# Nanobody design against a Rhodomicrobium DUF2147 domain-containing protein

Target sequence: MKVFHLAAVAGLLIAGPAFAQPKSAAPKPAPAAPAAPAVPSVLGEWLVEDGTAQVRVVSCADGVWGIISWTKGEPGVDSKNPDPAKQTRSVLGMPILLGMKPSADKPGRFDGEVYNAEEGDNYISHISLSSPDVLRIEGCVLGGWICGGQDWTRVNTPPQKGALTDQAVCSELPR

Starting nanobody (VHH): QVQLQESGGGLVQPGGSLRLSCAASGTLLSLSLMGWYRQAPGKERELVASINRDGRTYYAESVEGRFTISRDNVKNTLYLQMNSLKPEDTAMYYCRDTIFGSWGQGTQVTVSS

Here is the predicted structure of the unmutated complex.
């Protein structure tokens, strides 16, 4: 095995004492903390404005996504989707906030698309906090020139036993 | 879930007027971007007019100056006043929340020469 060049940093190898740590002093992974964020964020569980569904907002490697996590009644299927392969998927677990990215010029805002399953249509979309517990979601037409929106309310219920982690949601997210 | 019912369509001569109504149930119209769309035979649906929560309006160029969108928040009703109607305005007209709504059955407007 080739070691680093000795020019890497004059003091590099002197790390031997710090590295001779006992097995019991092995670096510990950070504790898994299902705790609420220290600063209010767009992530988490949200009740839509008319109370008929909840949306779980998660951060994935390819953006911020929102999935339907609960429906007031039977969820039904995504029958209006323009992709026939998606027309039989359950509304439960379906993404509706799609690949949201931090806005280039509006701090705290995320930009992407929102999916309207009643129509099978996507719209240019923006999300941001209007307060710690209120998410403003906007959808737009005419290339983003005309927008309308809703206010979604944070759901502060602790995660249920067996609920997927955000990472697991991102891995299984149907894109 | 918002349910919307379009009404007020009919047969009218060129130059005539109609007023379309869109009665909403379950949701206040002032909370969203509301719009009127139309679809003529063989054409795509097009946004004709919209009004946002603040009362700001948009009109397609083909109807500007002839059509007026308005709402009555007490009656929870959206209107489209259509004046100086032309045969080209013949279409099925729909109202909806522009982003979060679904398509209703619409109301037929026929302008016959």
């Amino acid at each position: 095995m080739k070691v680093f060049h000795l020019a890497a940093v004059a003091g590099l190898l002197i790390a031997g004492p710090a590295f001779a740590q006992p097995k019991s002093a092995a670096p510990k992974p950070a504790p898994a903390a299902p705790a609420a964020p220290a600063v209010p964020s767009v992530l988490g569980e949200w009740l839509v404005e008319d109370g008929t569904a909840q949306v779980r907002v998660v951060s994935c490697a390819d953006g911020v996504w929102g999935i339907i996590s609960w429906t007031k009644g039977e969820p039904g299927v995504d029958s209006k989707n323009p992709d026939p392969a998606k027309q039989t998927r359950s509304v439960l677990g379906m993404p509706i906030l799609l690949g949201m990215k931090p806005s280039a010029d509006k701090p705290g805002r995320f930009d992407g698309e929102v999916y309207n399953a009643e129509e099978g249509d996507n719209y240019i979309s923006h999300i941001s906090l209007s307060s710690p517990d209120v998410l403003r979601i906007e959808g737009c037409v005419l290339g983003g020139w005309i927008c309308g929106g809703q206010d979604w309310t944070r759901v502060n219920t602790p995660p249920q036993k067996g609920a997927l982690t955000d990472q697991a949601v991102c891995s299984e997210l149907p894109r | 879930q918002v349910q919307l019912q379009e009404s007020g369509g009919g047969l009218v001569q060129p130059g005539g007027s109609l007023r379309l109504s869109c009665a909403a149930s379950g949701t206040l119209l002032s909370l969203s971007l509301m719009g009127w769309y139309r679809q003529a035979p063989g054409k795509e649906r097009e946004l004709v007019a919209s009004i946002n929560r603040d009362g700001r309006t948009y009109y397609a160029e083909s109807v500007e100056g002839r059509f007026t969108i308005s709402r009555d928040n007490v009656k929870n009703t959206l209107y489209l006043q259509m004046n100086s109607l032309k045969p080209e305005d013949t279409a099925m007209y729909y109202c909806r929340d522009t982003i979060f709504g679904s398509w209703g059955q619409g109301t037929q407007v026929t302008v016959s020469s």

The site lies mostly on the target's strands. It includes a largely hydrophobic stretch from I137 to G149, along with N116, Y123, the basic R136 and the acidic E49, E118, E119 and D151. Residues are numbered sequentially along each chain, not by an antibody scheme. All structures and binding outcomes here are predictions, with no measurements behind them.

## 1. L33R

L33R, in CDR1, is predicted to diminish binding sharply. In the starting design, the leucine rests against target I146, C147 and G148. With arginine, the model finds no reliable placement for the nanobody, plausibly because a long, charged side chain suits this nonpolar patch poorly. The starting design remains the running best.

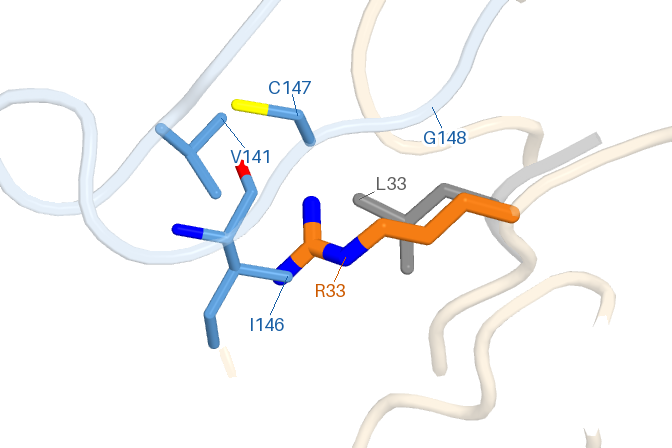
L33R laid onto the earlier design's pose, with the old side chain in gray, the new one in orange and target V141, I146, C147 and G148 in blue. Here and below, any dashes link polar atoms that lie close in one sampled model; the text counts only contacts that most of the models share.

## 2. Y58R

With Y58R in CDR2, the nanobody is far less likely to bind, by the model. The tyrosine lies against target L142, W145 and I146, whereas the variant has no dependable binding geometry. An aromatic ring probably covers these hydrophobic side chains better than arginine can, and Y58 stays.

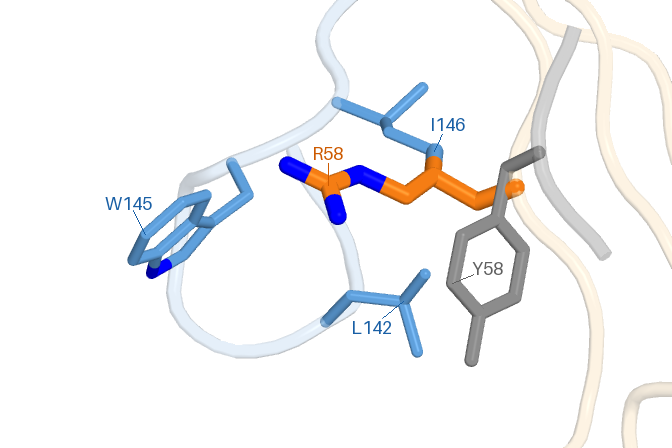
Y58R beside target L142, W145 and I146.

## 3. L33M

The change L33M is predicted to be very harmful. The complex becomes too uncertain to show whether methionine keeps leucine's contacts with target I146, C147 and G148. Both residues are hydrophobic, so leucine's branched, less flexible shape may matter too. The change is dropped.

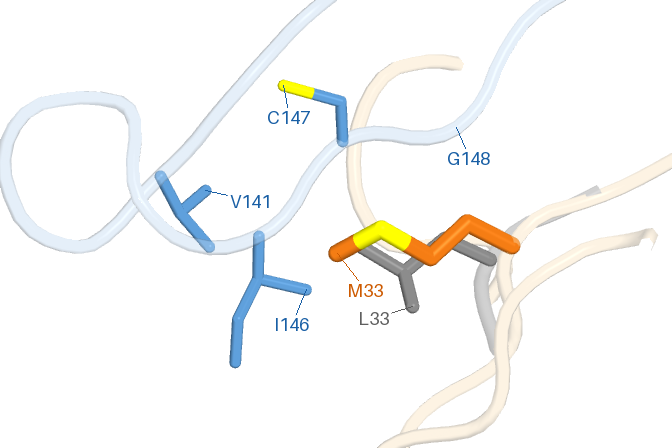
L33M near target V141, I146, C147 and G148.

## 4. F100Y

A design carrying F100Y in CDR3 is predicted to bind much more weakly. The phenylalanine nestles against target I137, G149 and Q150, and adding just a hydroxyl leaves no convincing complex. That group may lack room or a hydrogen-bond partner. F100 is retained.

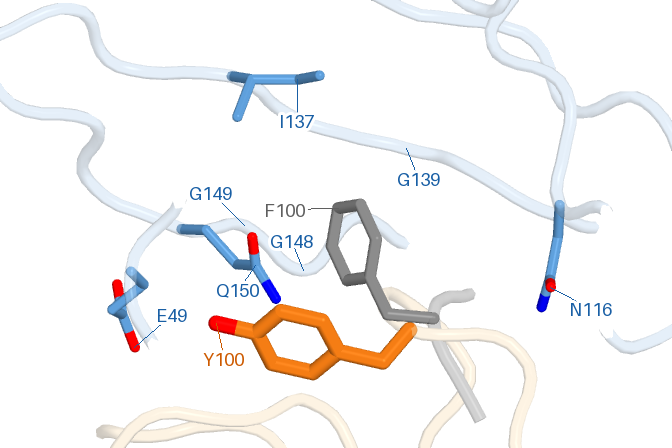
F100Y laid onto the earlier design's pose, among target residues including I137, G149 and Q150.

## 5. R53T and I99F

Together, R53T in CDR2 and I99F in CDR3 are predicted to diminish binding greatly. Binder R53 sits near the similarly charged target R136. Binder I99 fits against target Y123, G139 and C140, while its backbone hydrogen-bonds to N116. The variant cannot be placed reliably. Phenylalanine might crowd the space that isoleucine fills, but the effects of the two changes cannot be separated, and neither is kept.

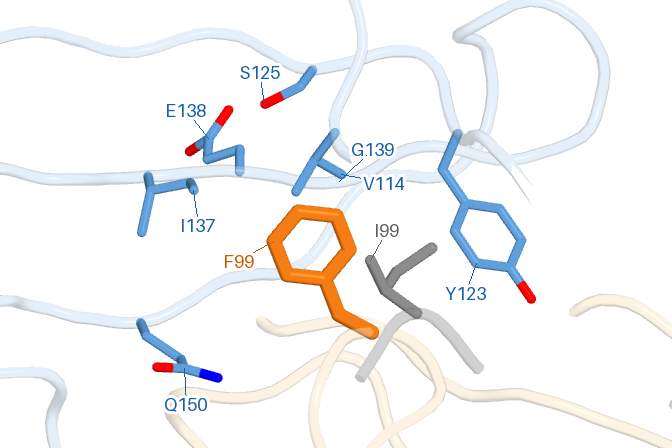
I99F with target residues including V114, Y123, I137 and G139.

## 6. R53N and I99G

Pairing R53N with I99G is predicted to be severely harmful. No trustworthy complex emerges. Glycine removes the side chain that meets target Y123, G139 and C140, and may loosen the backbone that bonds to N116. That could outweigh any relief of repulsion near target R136, although R53N may itself contribute. Both changes are discarded.

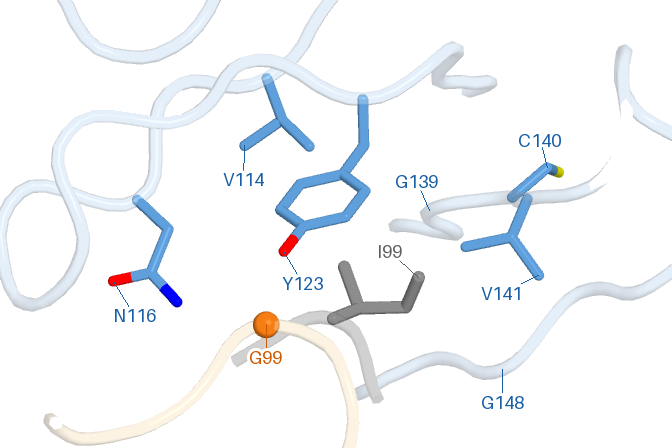
I99G laid onto the earlier design's pose, near target N116, Y123, G139 and C140.

## 7. L33G

By the model, L33G makes the nanobody much less likely to bind. Its position on the target becomes uncertain. Glycine has no side chain to cover target I146, C147 and G148, so it presumably leaves a gap while also making the backbone more flexible. L33 stays.

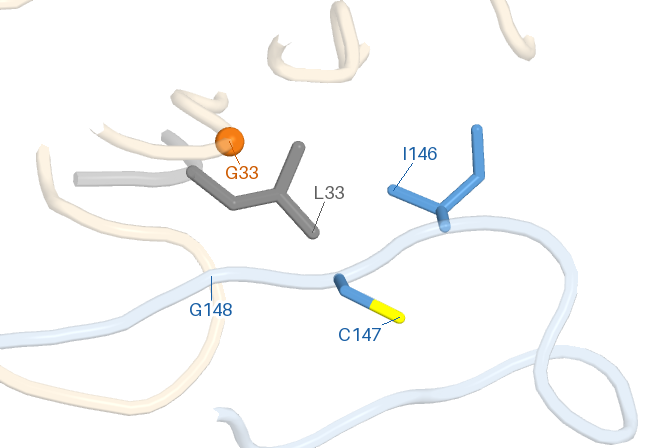
L33G facing target I146, C147 and G148.

## 8. L33I and T98I

The design combining L33I with T98I in CDR3 is predicted to bind far more weakly. Beforehand, binder L33 meets target I146 through G148 and binder T98 leans on target V141; afterward, no contacts can be trusted. Isoleucine branches closer to the backbone than leucine and is bulkier than threonine, so either change could disturb the fit. The starting design is still the running best.

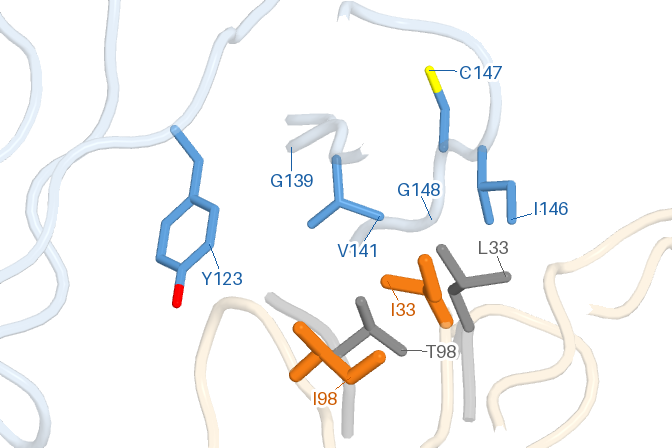
L33I and T98I with target Y123, G139, V141 and I146 through G148.

## 9. R96K

R96K, in CDR3, is predicted to be harmless, with no clear benefit. The arginine hydrogen-bonds to target Y123, while the lysine instead lies against target E119. Binder R53 also comes into contact with target R136. These gains and losses may roughly cancel, and the running best keeps R96.

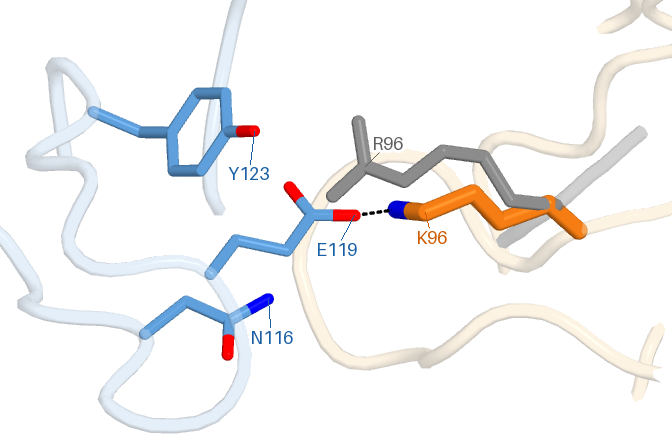
R96K near target N116, E119 and Y123.

## 10. R56K

In CDR2, R56K is predicted to boost binding. The arginine has no consistent contact with the target, but the lysine lies along target W145 and I146 and hydrogen-bonds to the W145 backbone. Nearby, binder N52 gains contact with target I146 and a hydrogen bond to the C147 backbone. Lysine's smaller tip may let the loop settle against this strand. This design becomes the running best.

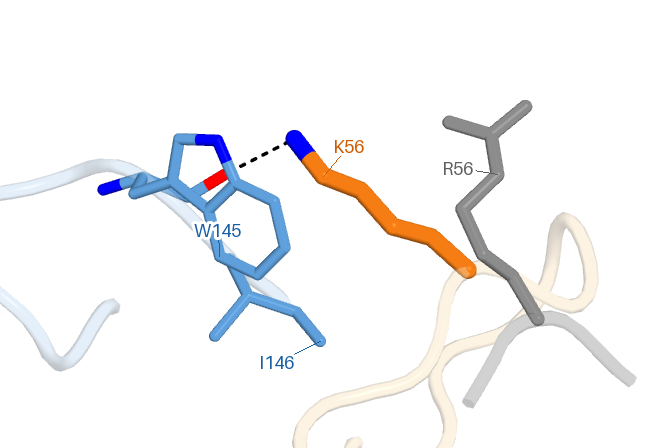
R56K alongside target W145 and I146.

## 11. L31R

Adding L31R in CDR1 gives a design that is predicted to bind more tightly. Like the leucine, the arginine touches target D151 and shares a backbone-to-backbone hydrogen bond with target G149. It also forms salt bridges with target E49 and D151, the likely source of the gain. Elsewhere, binder Q1 gains a backbone hydrogen bond to target D50, and binder S102 shifts from target E118 to E119. The running best now carries L31R and R56K.

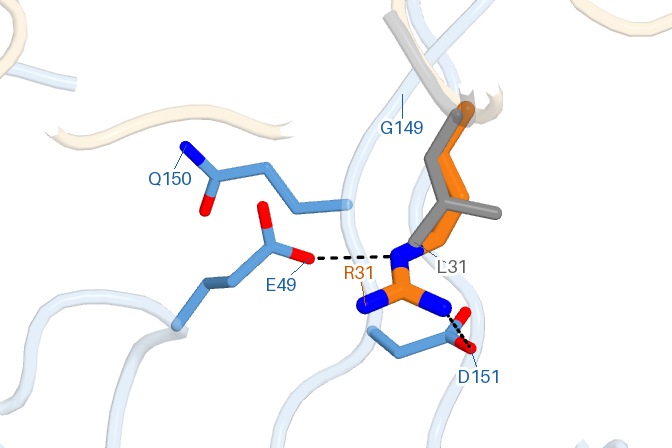
L31R with target E49, G149, Q150 and D151.

## 12. S102D

S102D, at the end of CDR3, is predicted to be harmful. Where the neutral serine rests against target E119, aspartate puts a negative charge close to both E118 and E119. Binder R96 gains a salt bridge with E119, but binder W103 loses its backbone hydrogen bond to that residue. Repulsion and the lost bond appear to outweigh the new pairing, and S102 stays.

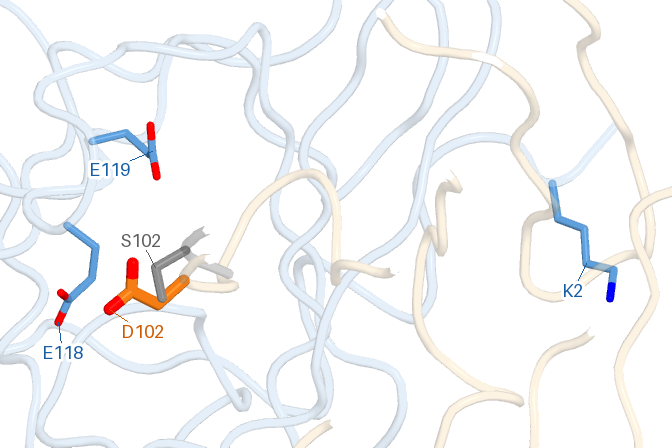
S102D near target K2, E118 and E119.

## 13. R31N and F100Y

With R31N and F100Y, the model rates the nanobody as far less likely to bind. It yields no credible arrangement of the complex. Neutral asparagine cannot keep the salt bridges to target E49 and D151, and tyrosine alters the ring that meets target I137, G149 and Q150. F100Y alone is very damaging in design 4, so it may suffice here, leaving the cost of R31N unknown. Neither change is carried forward.

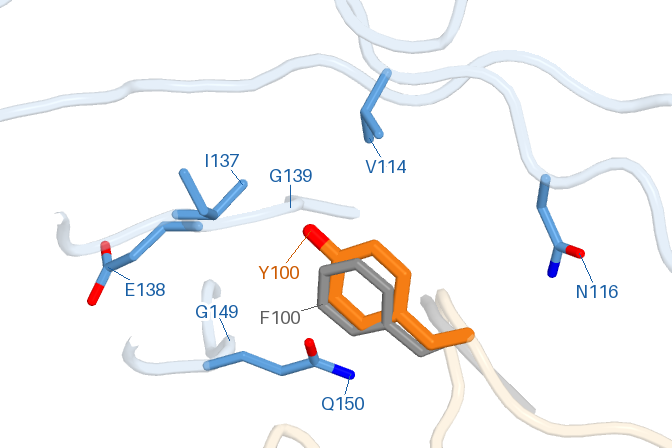
F100Y among target residues including N116, I137, G149 and Q150.

## 14. R53S and T57I

The CDR2 changes R53S and T57I are together predicted to be helpful. In the running best, binder R53 forms a salt bridge with target E138 but also presses against the positive target R136. Serine only grazes them, and binder R31 gains a backbone hydrogen bond to R136. Binder position 57 has only marginal contact with target W145 and I146, as either threonine or isoleucine. Relief of repulsion is a plausible explanation, though neither change is tested alone. Both join the running best.

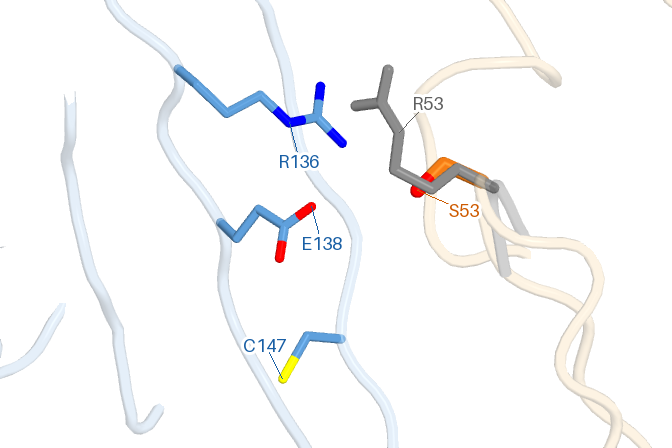
R53S beside target R136, E138 and C147.

## 15. I99Y

I99Y is predicted to diminish binding drastically. The isoleucine's contacts with target Y123, G139 and C140, and its backbone bond to N116, give way to an unresolved interface. The large, polar-tipped ring probably cannot fit where the compact isoleucine does. The running best is unchanged.

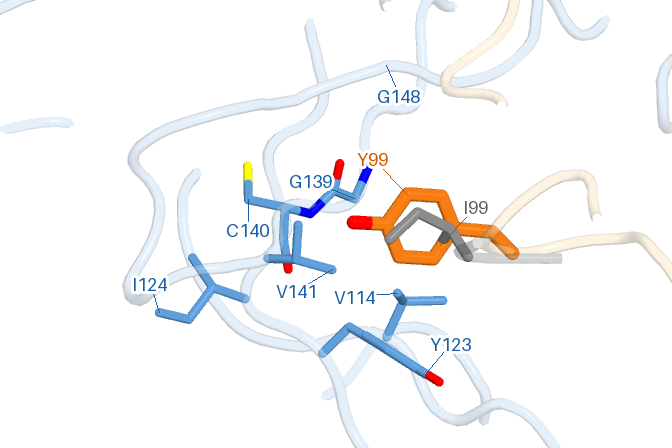
I99Y with target residues including V114, Y123, G139 and C140.

## The best design and what the target favors

The best design overall is design 14, which carries L31R, R53S, R56K and T57I. It is predicted to bind much more tightly than the starting nanobody, and its interface is modelled with confidence.

Final sequence: QVQLQESGGGLVQPGGSLRLSCAASGTLLSRSLMGWYRQAPGKERELVASINSDGKIYYAESVEGRFTISRDNVKNTLYLQMNSLKPEDTAMYYCRDTIFGSWGQGTQVTVSS

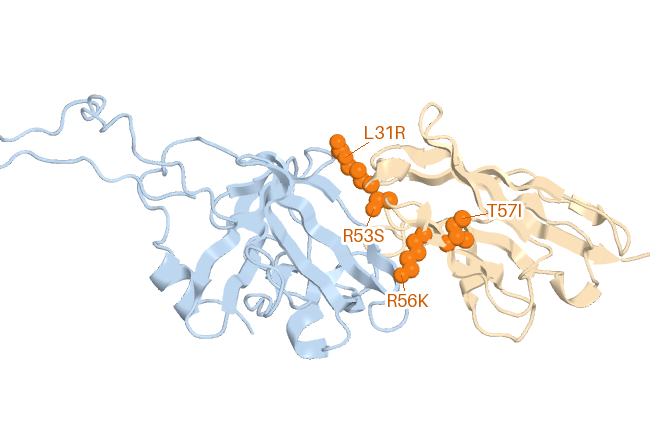
The whole final complex, with the target in pale blue, the binder in pale orange and the side chains that differ from the start as orange spheres.

The predictions favor a binder with a closely fitted hydrophobic center: leucine at 33 against target I146 through G148, tyrosine at 58 against L142 and W145, isoleucine at 99 against Y123, G139 and C140, and phenylalanine at 100 against I137, G149 and Q150.

Around that center, they favor arginine at binder position 31 to pair with target E49 and D151, and lysine at 56 to reach the target W145 backbone. Small, neutral serine at 53, near target R136, is favored in combination with isoleucine at 57. Position 96 accepts arginine or lysine.

They disfavor a negative charge at binder position 102, beside target E118 and E119. Most strongly, they disfavor adding charge, adding bulk or removing a side chain in the hydrophobic center, where even the conservative L33M and F100Y carry a large predicted cost.